Researcher: The target is the uncharacterized protein slr1565 from Synechocystis sp.

Target sequence: MLQLTPSAAQEIKRLQHSRQLTRHHFRLAVRPGGCAGWLYHLDFVPEITADDLEYESGGVTVLVDSQSAGYLHNLKLDYAEDLMGGGFRFTNPNAAQVCSCSLSFAPNLEKNL

Starting antibody Fv, numbered sequentially along each chain: VH: QVQLQESGPGLVKPSETLSLTCTVSGFSPSDYSVHWVRQAPGKGLEWLGVIYFNGIIYYNTPFTSRLTISVDTSKNQFSLKLSSVTAADTAVYYCAREQSTNLDHWGQGTLVTVSS VL: EIVLTQSPDFQSVTPKEKVTITCRASQSVRTSVHWYQQKPDQSPKLLIKHARKLLSGIPSRFSGSGSGTDFTLTINSLEAEDAATYYCQQSPTDIDTFGQGTKLEIK

This is the structural model for those sequences.
Amino acid sequence: MLQLTPSAAQEIKRLQHSRQLTRHHFRLAVRPGGCAGWLYHLDFVPEITADDLEYESGGVTVLVDSQSAGYLHNLKLDYAEDLMGGGFRFTNPNAAQVCSCSLSFAPNLEKNL
Amino acid sequence: QVQLQESGPGLVKPSETLSLTCTVSGFSPSDYSVHWVRQAPGKGLEWLGVIYFNGIIYYNTPFTSRLTISVDTSKNQFSLKLSSVTAADTAVYYCAREQSTNLDHWGQGTLVTVSS
Amino acid sequence: EIVLTQSPDFQSVTPKEKVTITCRASQSVRTSVHWYQQKPDQSPKLLIKHARKLLSGIPSRFSGSGSGTDFTLTINSLEAEDAATYYCQQSPTDIDTFGQGTKLEIK
Repeated sequence: MLQLTPSAAQEIKRLQHSRQLTRHHFRLAVRPGGCAGWLYHLDFVPEITADDLEYESGGVTVLVDSQSAGYLHNLKLDYAEDLMGGGFRFTNPNAAQVCSCSLSFAPNLEKNL
Repeated sequence: QVQLQESGPGLVKPSETLSLTCTVSGFSPSDYSVHWVRQAPGKGLEWLGVIYFNGIIYYNTPFTSRLTISVDTSKNQFSLKLSSVTAADTAVYYCAREQSTNLDHWGQGTLVTVSS
Repeated sequence: EIVLTQSPDFQSVTPKEKVTITCRASQSVRTSVHWYQQKPDQSPKLLIKHARKLLSGIPSRFSGSGSGTDFTLTINSLEAEDAATYYCQQSPTDIDTFGQGTKLEIK
């Protein structure tokens, strides 16, 4: 089950309100790209579609399209501030390799038994 | 389990201020936004306003001069005050929790009667 | 302000029949319409969110459709416990509004 830490949930809500997107919905997706093959994509979208899966954590509904769901199963999303700013952090059991940038990953090819 | 419970006086005199409290449990007021909705006897639902978890408040246009919504996070309480009430303000008042723009949990409502 | 107009205002219905309730918005609200059921002396209960998404625990005889300005709530095989008042709600603006309600009674 996809989970947000309290800090990640609060940052998503802060961004949503500061950008005046209170009527938009948070979506987490994966797309081809990046140095490891798949990029995390965080967006606020104006509509929920019929095939969006919904996960509730920390007062945030996270939308995940059906194509992304397998790559994001049991993902933990965190938010932490570094010396010069903050960033979202991904702990993904479905990732076999993570790029040094931490924004892309390669899926676990040997998980099928 | 998510619960909301409205409380306040059942009777208020005309021209006075109606004051209500919504006590919540099963979620933190710092995580969710709460709306106020009322229903006059035999009538439909009327949206009054919302307080977002970050403190931003929107009021329905007819109520902007009379309505005050607030939250006390340490007490898990939302409050509504409606000033200068008349008989037209007689209604059942609800608080409701927002989840992605829909109102997924409602209190049981409290009837407020405005009468001399 | 977005006005939501429901149709019909009232309908007397026979169990097992299909019931259709409409909600029309004065301007586009995309898919941001939610449907509530209110039984006598009870609080409203969310049935359908975002036009089409049925909440967990709500019977599958309920369904919703529509986008833009025209929305429909359907009860495919009415049961006696479905006698209630139904409201639509729009949410894409900072000020929410409800439809005037549709009351269903059993014949």

Modeller: All structures and outcomes here are computed predictions, untested by experiment.

Researcher: The first mutant is heavy Tyr52→Leu + heavy Ser100→Ala + light Ser91→Ala. The starting design has no reliable placement on the target, so the original contacts are unknown. Would this be a stronger or a weaker candidate for binding?

Modeller: Neither; it is predicted to be equally poor. Its placement is also uncertain, and the starting design stays.

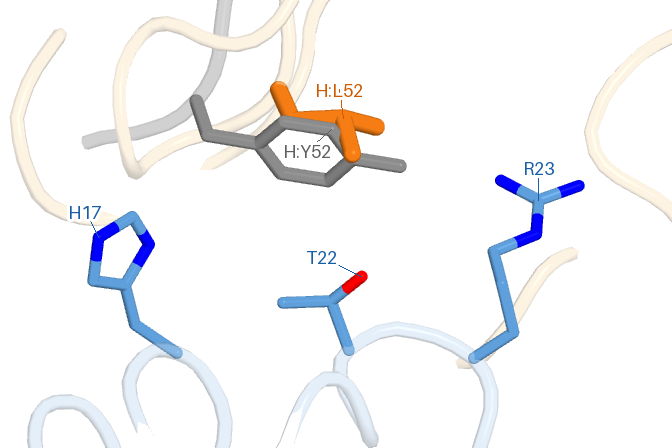
Heavy Tyr52→Leu, with the old side chain gray, the new one orange, and target His17, Thr22 and Arg23 blue. Only one of the repeated predictions is pictured each time, with dashes for its possible hydrogen bonds; a bond that most other predictions lack is treated as absent in the text.

Researcher: Which direction does binding move with heavy Ser30→Leu, in CDR-H1?

Modeller: Nowhere; the prediction stays flat. There are still no trustworthy contacts to interpret, and the mutation is dropped.

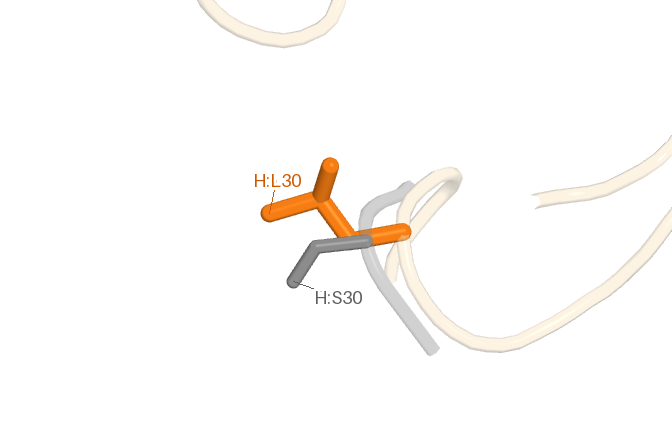
Heavy Ser30→Leu, with no target residue near enough to draw.

Researcher: Does light Ser91→Asp, in CDR-L3, make the association less stable?

Modeller: No, modelled stability is just as poor as before. The added charge leaves the placement unresolved, so serine stays.

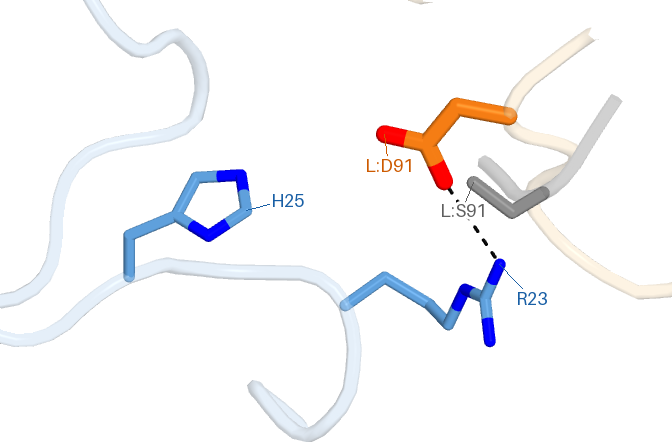
Light Ser91→Asp with target Arg23 and His25.

Researcher: Does the antibody bind better with heavy Ser100→Ala alone, in CDR-H3?

Modeller: Yes, it is predicted to, and this becomes the best design so far. A credible complex emerges, with alanine against Thr61 on a target strand. Losing the hydroxyl may make this position easier to bury. The first mutant also contains this mutation, so its other changes apparently mask the benefit.

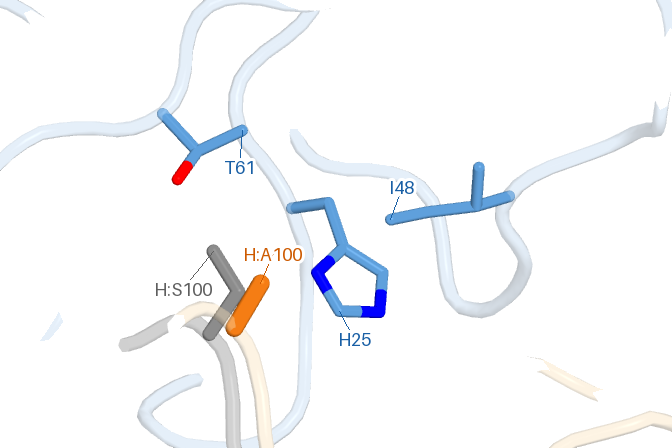
Heavy Ser100→Ala with target His25, Ile48 and Thr61.

Researcher: Light Pro92, in CDR-L3, grazes target Arg23. What is the predicted consequence of Pro92→Gln for binding?

Modeller: Improvement. Glutamine is kept, though it only brushes target Arg23 and Pro46, which hardly explains the gain. Removing proline's backbone constraint may let the loop settle better.

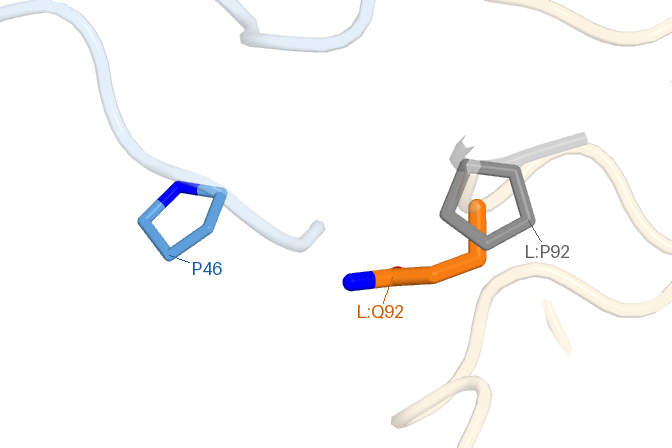
Light Pro92→Gln with target Pro46.

Researcher: Light Lys53, in CDR-L2, lies against target Ile48 and Glu54, forming a salt bridge with Glu54 and a hydrogen bond to the Asp52 backbone. Is binding stronger or weaker with Lys53→Arg?

Modeller: Neither; it is computed to be about equal, so lysine stays. Arginine preserves those contacts, rests against target Asp52 and adds a hydrogen bond to the Thr49 backbone. Meanwhile, heavy Tyr52 and Phe53 gain contacts with target His17 as heavy Asn54 and Ile56 lose some, so the changes may cancel.

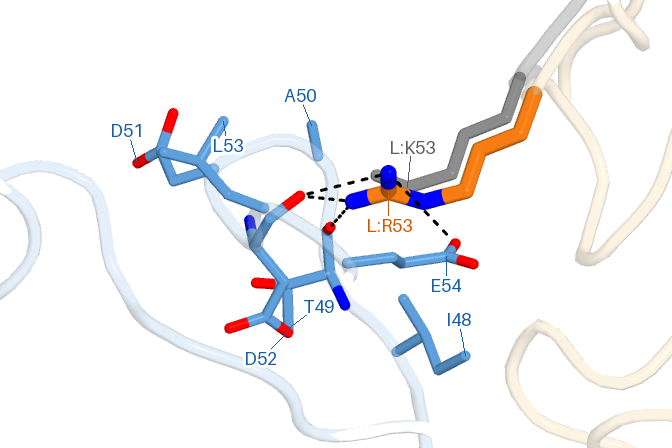
Light Lys53→Arg with target Ile48 through Glu54.

Researcher: Light Arg30, in CDR-L1, sits against target Pro46 and Glu47. Would Arg30→Leu make a stronger or a weaker candidate?

Modeller: Slightly stronger, the prediction suggests, and it carries forward. Leucine covers the same loop residues, so this spot probably depends more on packing than on positive charge.

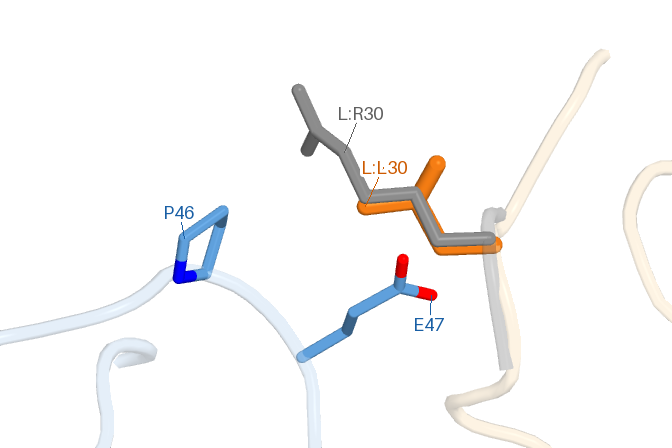
Light Arg30→Leu with target Pro46 and Glu47.

Researcher: Heavy Tyr52, in CDR-H2, leans on target Thr22 and hydrogen-bonds to Arg23. Which way does binding move with Tyr52→Glu?

Modeller: Downward, by prediction, so tyrosine stays. Glutamate merely skims target His17 and Thr22. Heavy Arg97 gains a salt bridge to target Glu56, but heavy Ala100, heavy Thr101 and light Thr31 all lose contacts. The ring probably provides support that a smaller, charged group cannot.

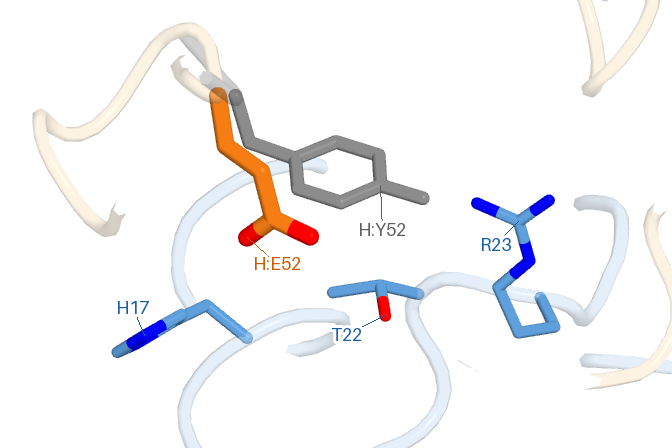
Heavy Tyr52→Glu with target His17, Thr22 and Arg23.

Researcher: Next is heavy Gln99→Lys + light Lys53→Arg + light Asp94→Phe. Heavy Gln99 hydrogen-bonds to target Glu56, light Lys53 engages target Ile48, Asp52 and Glu54, and light Asp94 just reaches target Thr22 and Arg23. Does the association become less stable?

Modeller: No, it is modelled as slightly more stable, and all three are kept. Heavy Lys99 lies against target Glu56 without the hydrogen bond, light Arg53 again bonds to the target's Thr49 backbone, and light Phe94 rests on target Gln20 and Arg23. Charge complementarity and aromatic packing may help, but this mutant cannot separate their contributions.

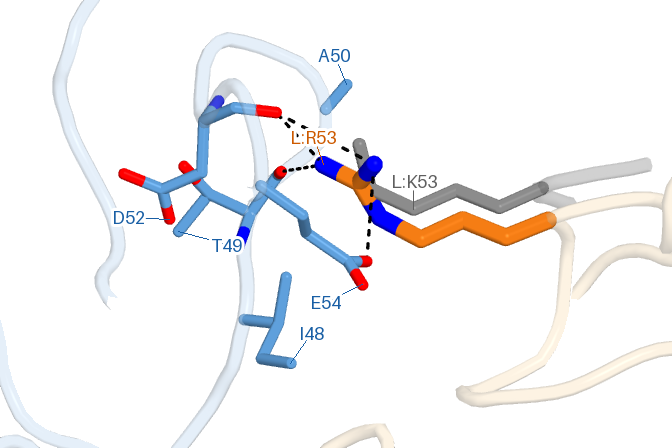
Light Lys53→Arg with target Ile48, Thr49, Ala50, Asp52 and Glu54.

Researcher: Heavy Asn54, in CDR-H2, touches and hydrogen-bonds to His17 on a target helix. Is binding better with Asn54→Ala?

Modeller: Yes, predicted binding is better, making this the best design so far. Alanine has no lasting target contact, but the backbones of heavy Ser30 and Phe53 now bond to target Lys13 and His17 respectively, and heavy Tyr58 bonds to target Thr22. A smaller side chain may let the loops reseat, outweighing the loss of heavy Phe53's contact with target Lys13 and heavy Glu98's salt bridge to target Arg23.

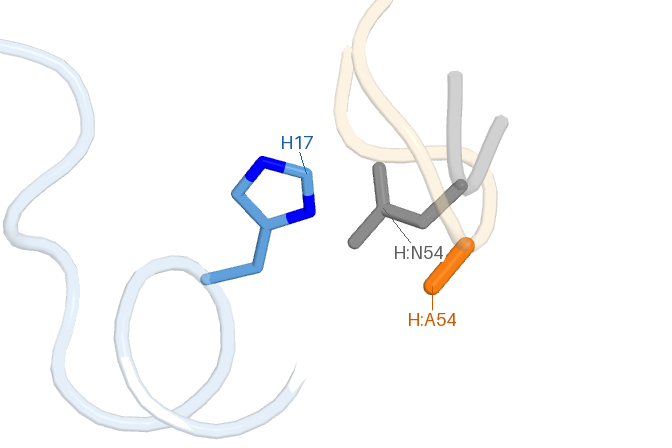
Heavy Asn54→Ala with target His17.

Researcher: Heavy Lys99, in CDR-H3, rests on target Glu56. What verdict describes the expected effect of the reversion Lys99→Gln on binding?

Modeller: Decline. Glutamine hydrogen-bonds to target Thr61 instead, and the bonds just gained by heavy Ser30, Phe53 and Tyr58 disappear. Lysine stays; its charge plausibly suits the acidic neighbour even without a salt bridge.

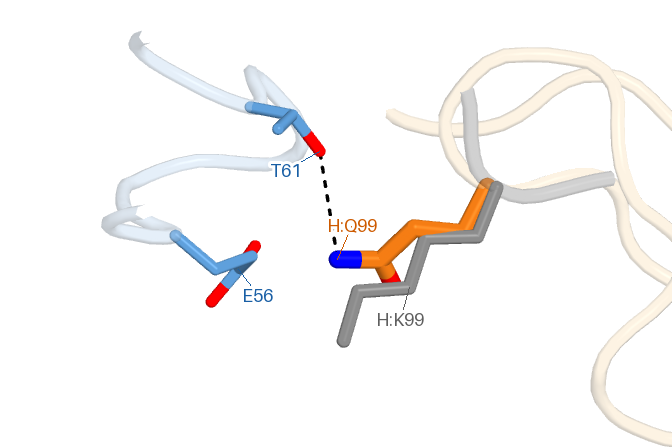
Heavy Lys99→Gln with target Glu56 and Thr61.

Researcher: Heavy Thr101, also in CDR-H3, nestles against target Arg23 and His25. Pick the word for binding with Thr101→Ile: stronger or weaker?

Modeller: Weaker, and by a large predicted margin, so threonine stays. The antibody can no longer be placed reliably. Swapping a hydroxyl for a larger, nonpolar group may crowd this polar site.

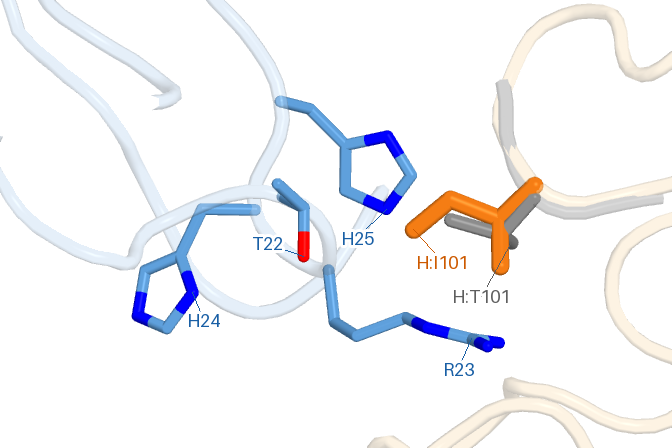
Heavy Thr101→Ile with target Thr22, Arg23, His24 and His25.

Researcher: Heavy Tyr52 now contacts target His17 and Thr22, while light Arg53 engages target Ile48, Thr49, Asp52 and Glu54. Would heavy Tyr52→Leu + light Arg53→Thr be a stronger or a weaker candidate?

Modeller: Far weaker, according to the prediction, and neither mutation is kept. No dependable complex remains. Losing both the ring and the long cationic side chain probably removes anchors from each chain, though either loss could dominate.

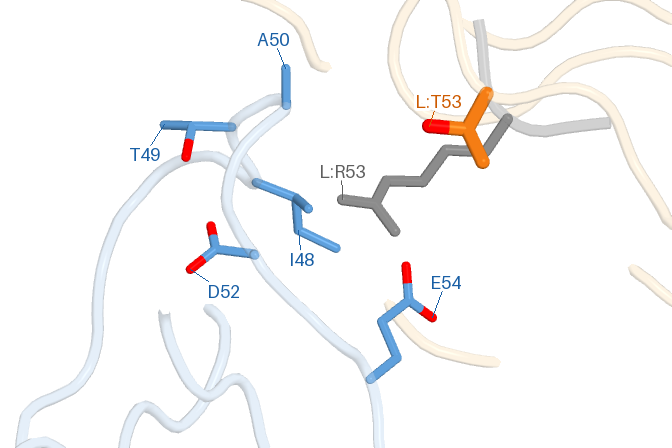
Light Arg53→Thr with target Ile48, Thr49, Ala50, Asp52 and Glu54.

Researcher: Heavy Ala100 touches target Thr61, and light Thr31 hydrogen-bonds to target Glu47 and the Ile48 backbone. Where does binding move with heavy Ala100→Phe + light Thr31→His?

Modeller: Nowhere much; computed binding stays level, and the pair is set aside. Phenylalanine spreads across target His25, Ile48, Glu54, Thr61 and Leu63, while histidine retains only a bond to target Glu47. Heavy-chain contacts also shift around target Lys13, His17 and Arg23. Extra packing may offset lost hydrogen bonds, but neither mutation is seen alone.

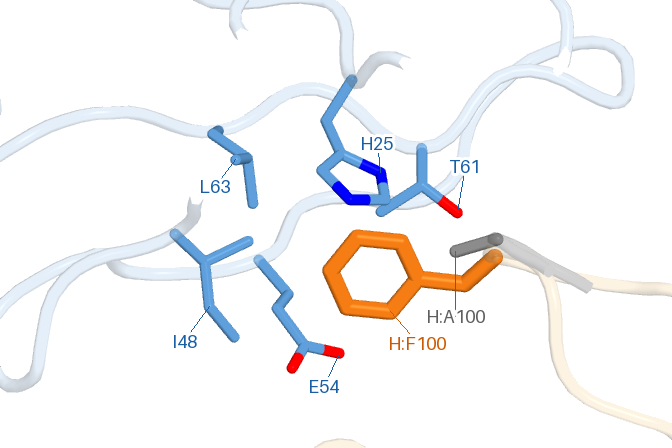
Heavy Ala100→Phe with target His25, Ile48, Glu54, Thr61 and Leu63.

Researcher: Heavy Pro29 has no persistent target contact, and light Ser91 bonds through its backbone to target Arg23. Does heavy Pro29→Ala + light Ser91→Ala destabilize the association?

Modeller: Yes, it is predicted to be less stable, so both are dropped. Heavy Ala29 stays out of contact and light Ala91 keeps the backbone bond, so direct contacts do not explain it. Altered loop shape might: heavy Ser30 and Phe53 lose their backbone bonds to the target helix, although other contacts form.

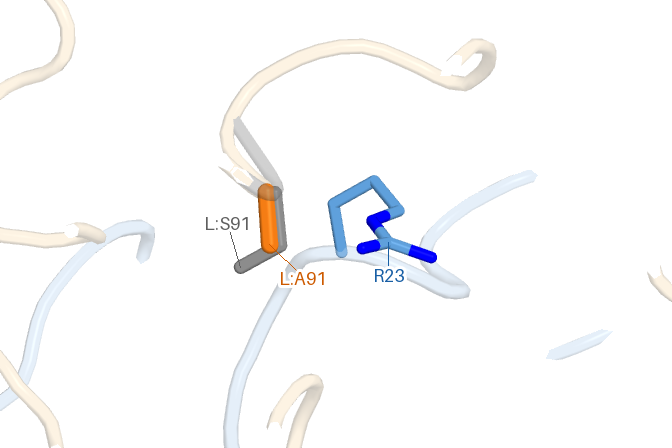
Light Ser91→Ala with target Arg23.

Researcher: Light Arg52 makes glancing contact with target Ala50, as light Ile95 does with target Arg23. Does the antibody bind better with light Arg52→Ser + light Ile95→Pro?

Modeller: Yes, better in the model, and both are kept. Serine still only brushes target Ala50, and proline makes no regular contact. Elsewhere, heavy Asp31 and Phe53 gain contacts with target Lys13 and heavy Tyr52 bonds to target Arg23, while some other contacts with target His17, Thr22 and Arg23 lapse. The benefit looks indirect, perhaps from a stiffer CDR-L3, but cannot be assigned to either mutation.

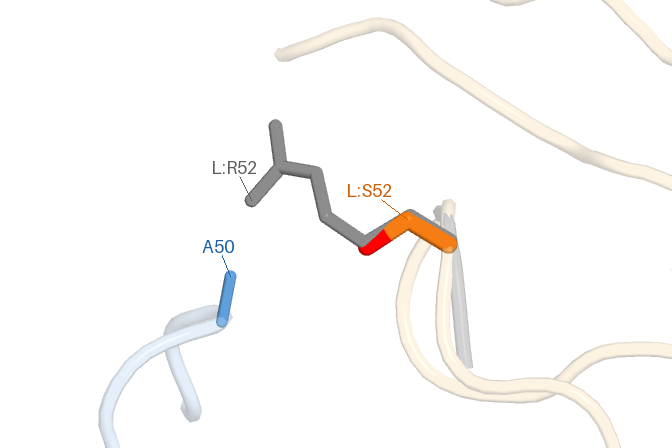
Light Arg52→Ser with target Ala50.

Researcher: Which design is best overall?

Modeller: That one, with a confidently modelled interface and far better predicted binding than the start. It carries heavy Asn54→Ala + Gln99→Lys + Ser100→Ala and light Arg30→Leu + Arg52→Ser + Lys53→Arg + Pro92→Gln + Asp94→Phe + Ile95→Pro.

Its sequence is: VH: QVQLQESGPGLVKPSETLSLTCTVSGFSPSDYSVHWVRQAPGKGLEWLGVIYFAGIIYYNTPFTSRLTISVDTSKNQFSLKLSSVTAADTAVYYCAREKATNLDHWGQGTLVTVSS VL: EIVLTQSPDFQSVTPKEKVTITCRASQSVLTSVHWYQQKPDQSPKLLIKHASRLLSGIPSRFSGSGSGTDFTLTINSLEAEDAATYYCQQSQTFPDTFGQGTKLEIK

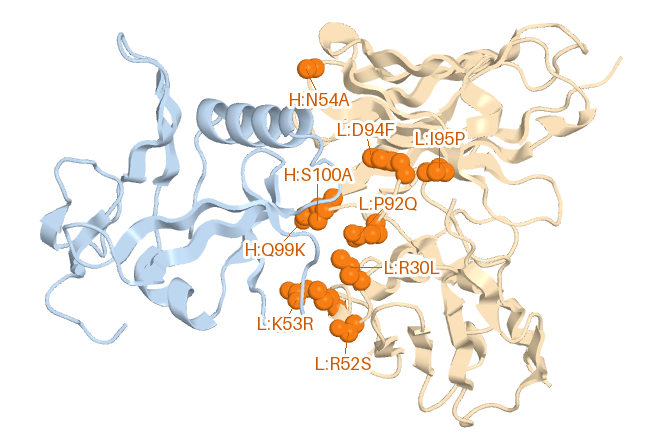
The final complex, with the target pale blue, the antibody pale orange and side chains that differ from the start as orange spheres.

Researcher: What does this target want from a binder?

Modeller: The predictions favor surrounding target Arg23 with acidic partners, heavy Glu98 and light Asp96, and aromatic ones, heavy Tyr52 and light Phe94, plus a compact, polar heavy Thr101. The target helix takes a salt bridge from heavy Asp31 and nonpolar packing from heavy Phe53 and Ile56.

For the target's acidic strand, they favor positive side chains: light Lys49 and Arg53 at target Glu54, and heavy Lys99 at target Glu56, where heavy Tyr32 also bonds. Lysine serves about equally at light 53 in the direct comparison. Light Leu30 supplies packing and light Thr31 hydrogen bonds along the target's Pro46–Ile48 loop. Alanine is preferred over the original polar residues at heavy 54 and 100, though the latter seems to have room for a ring, and glutamine over proline at light 92.

They argue against isoleucine at heavy 101, glutamate at heavy 52 and glutamine at heavy 99, and against the pairs heavy Tyr52→Leu + light Arg53→Thr and heavy Pro29→Ala + light Ser91→Ala.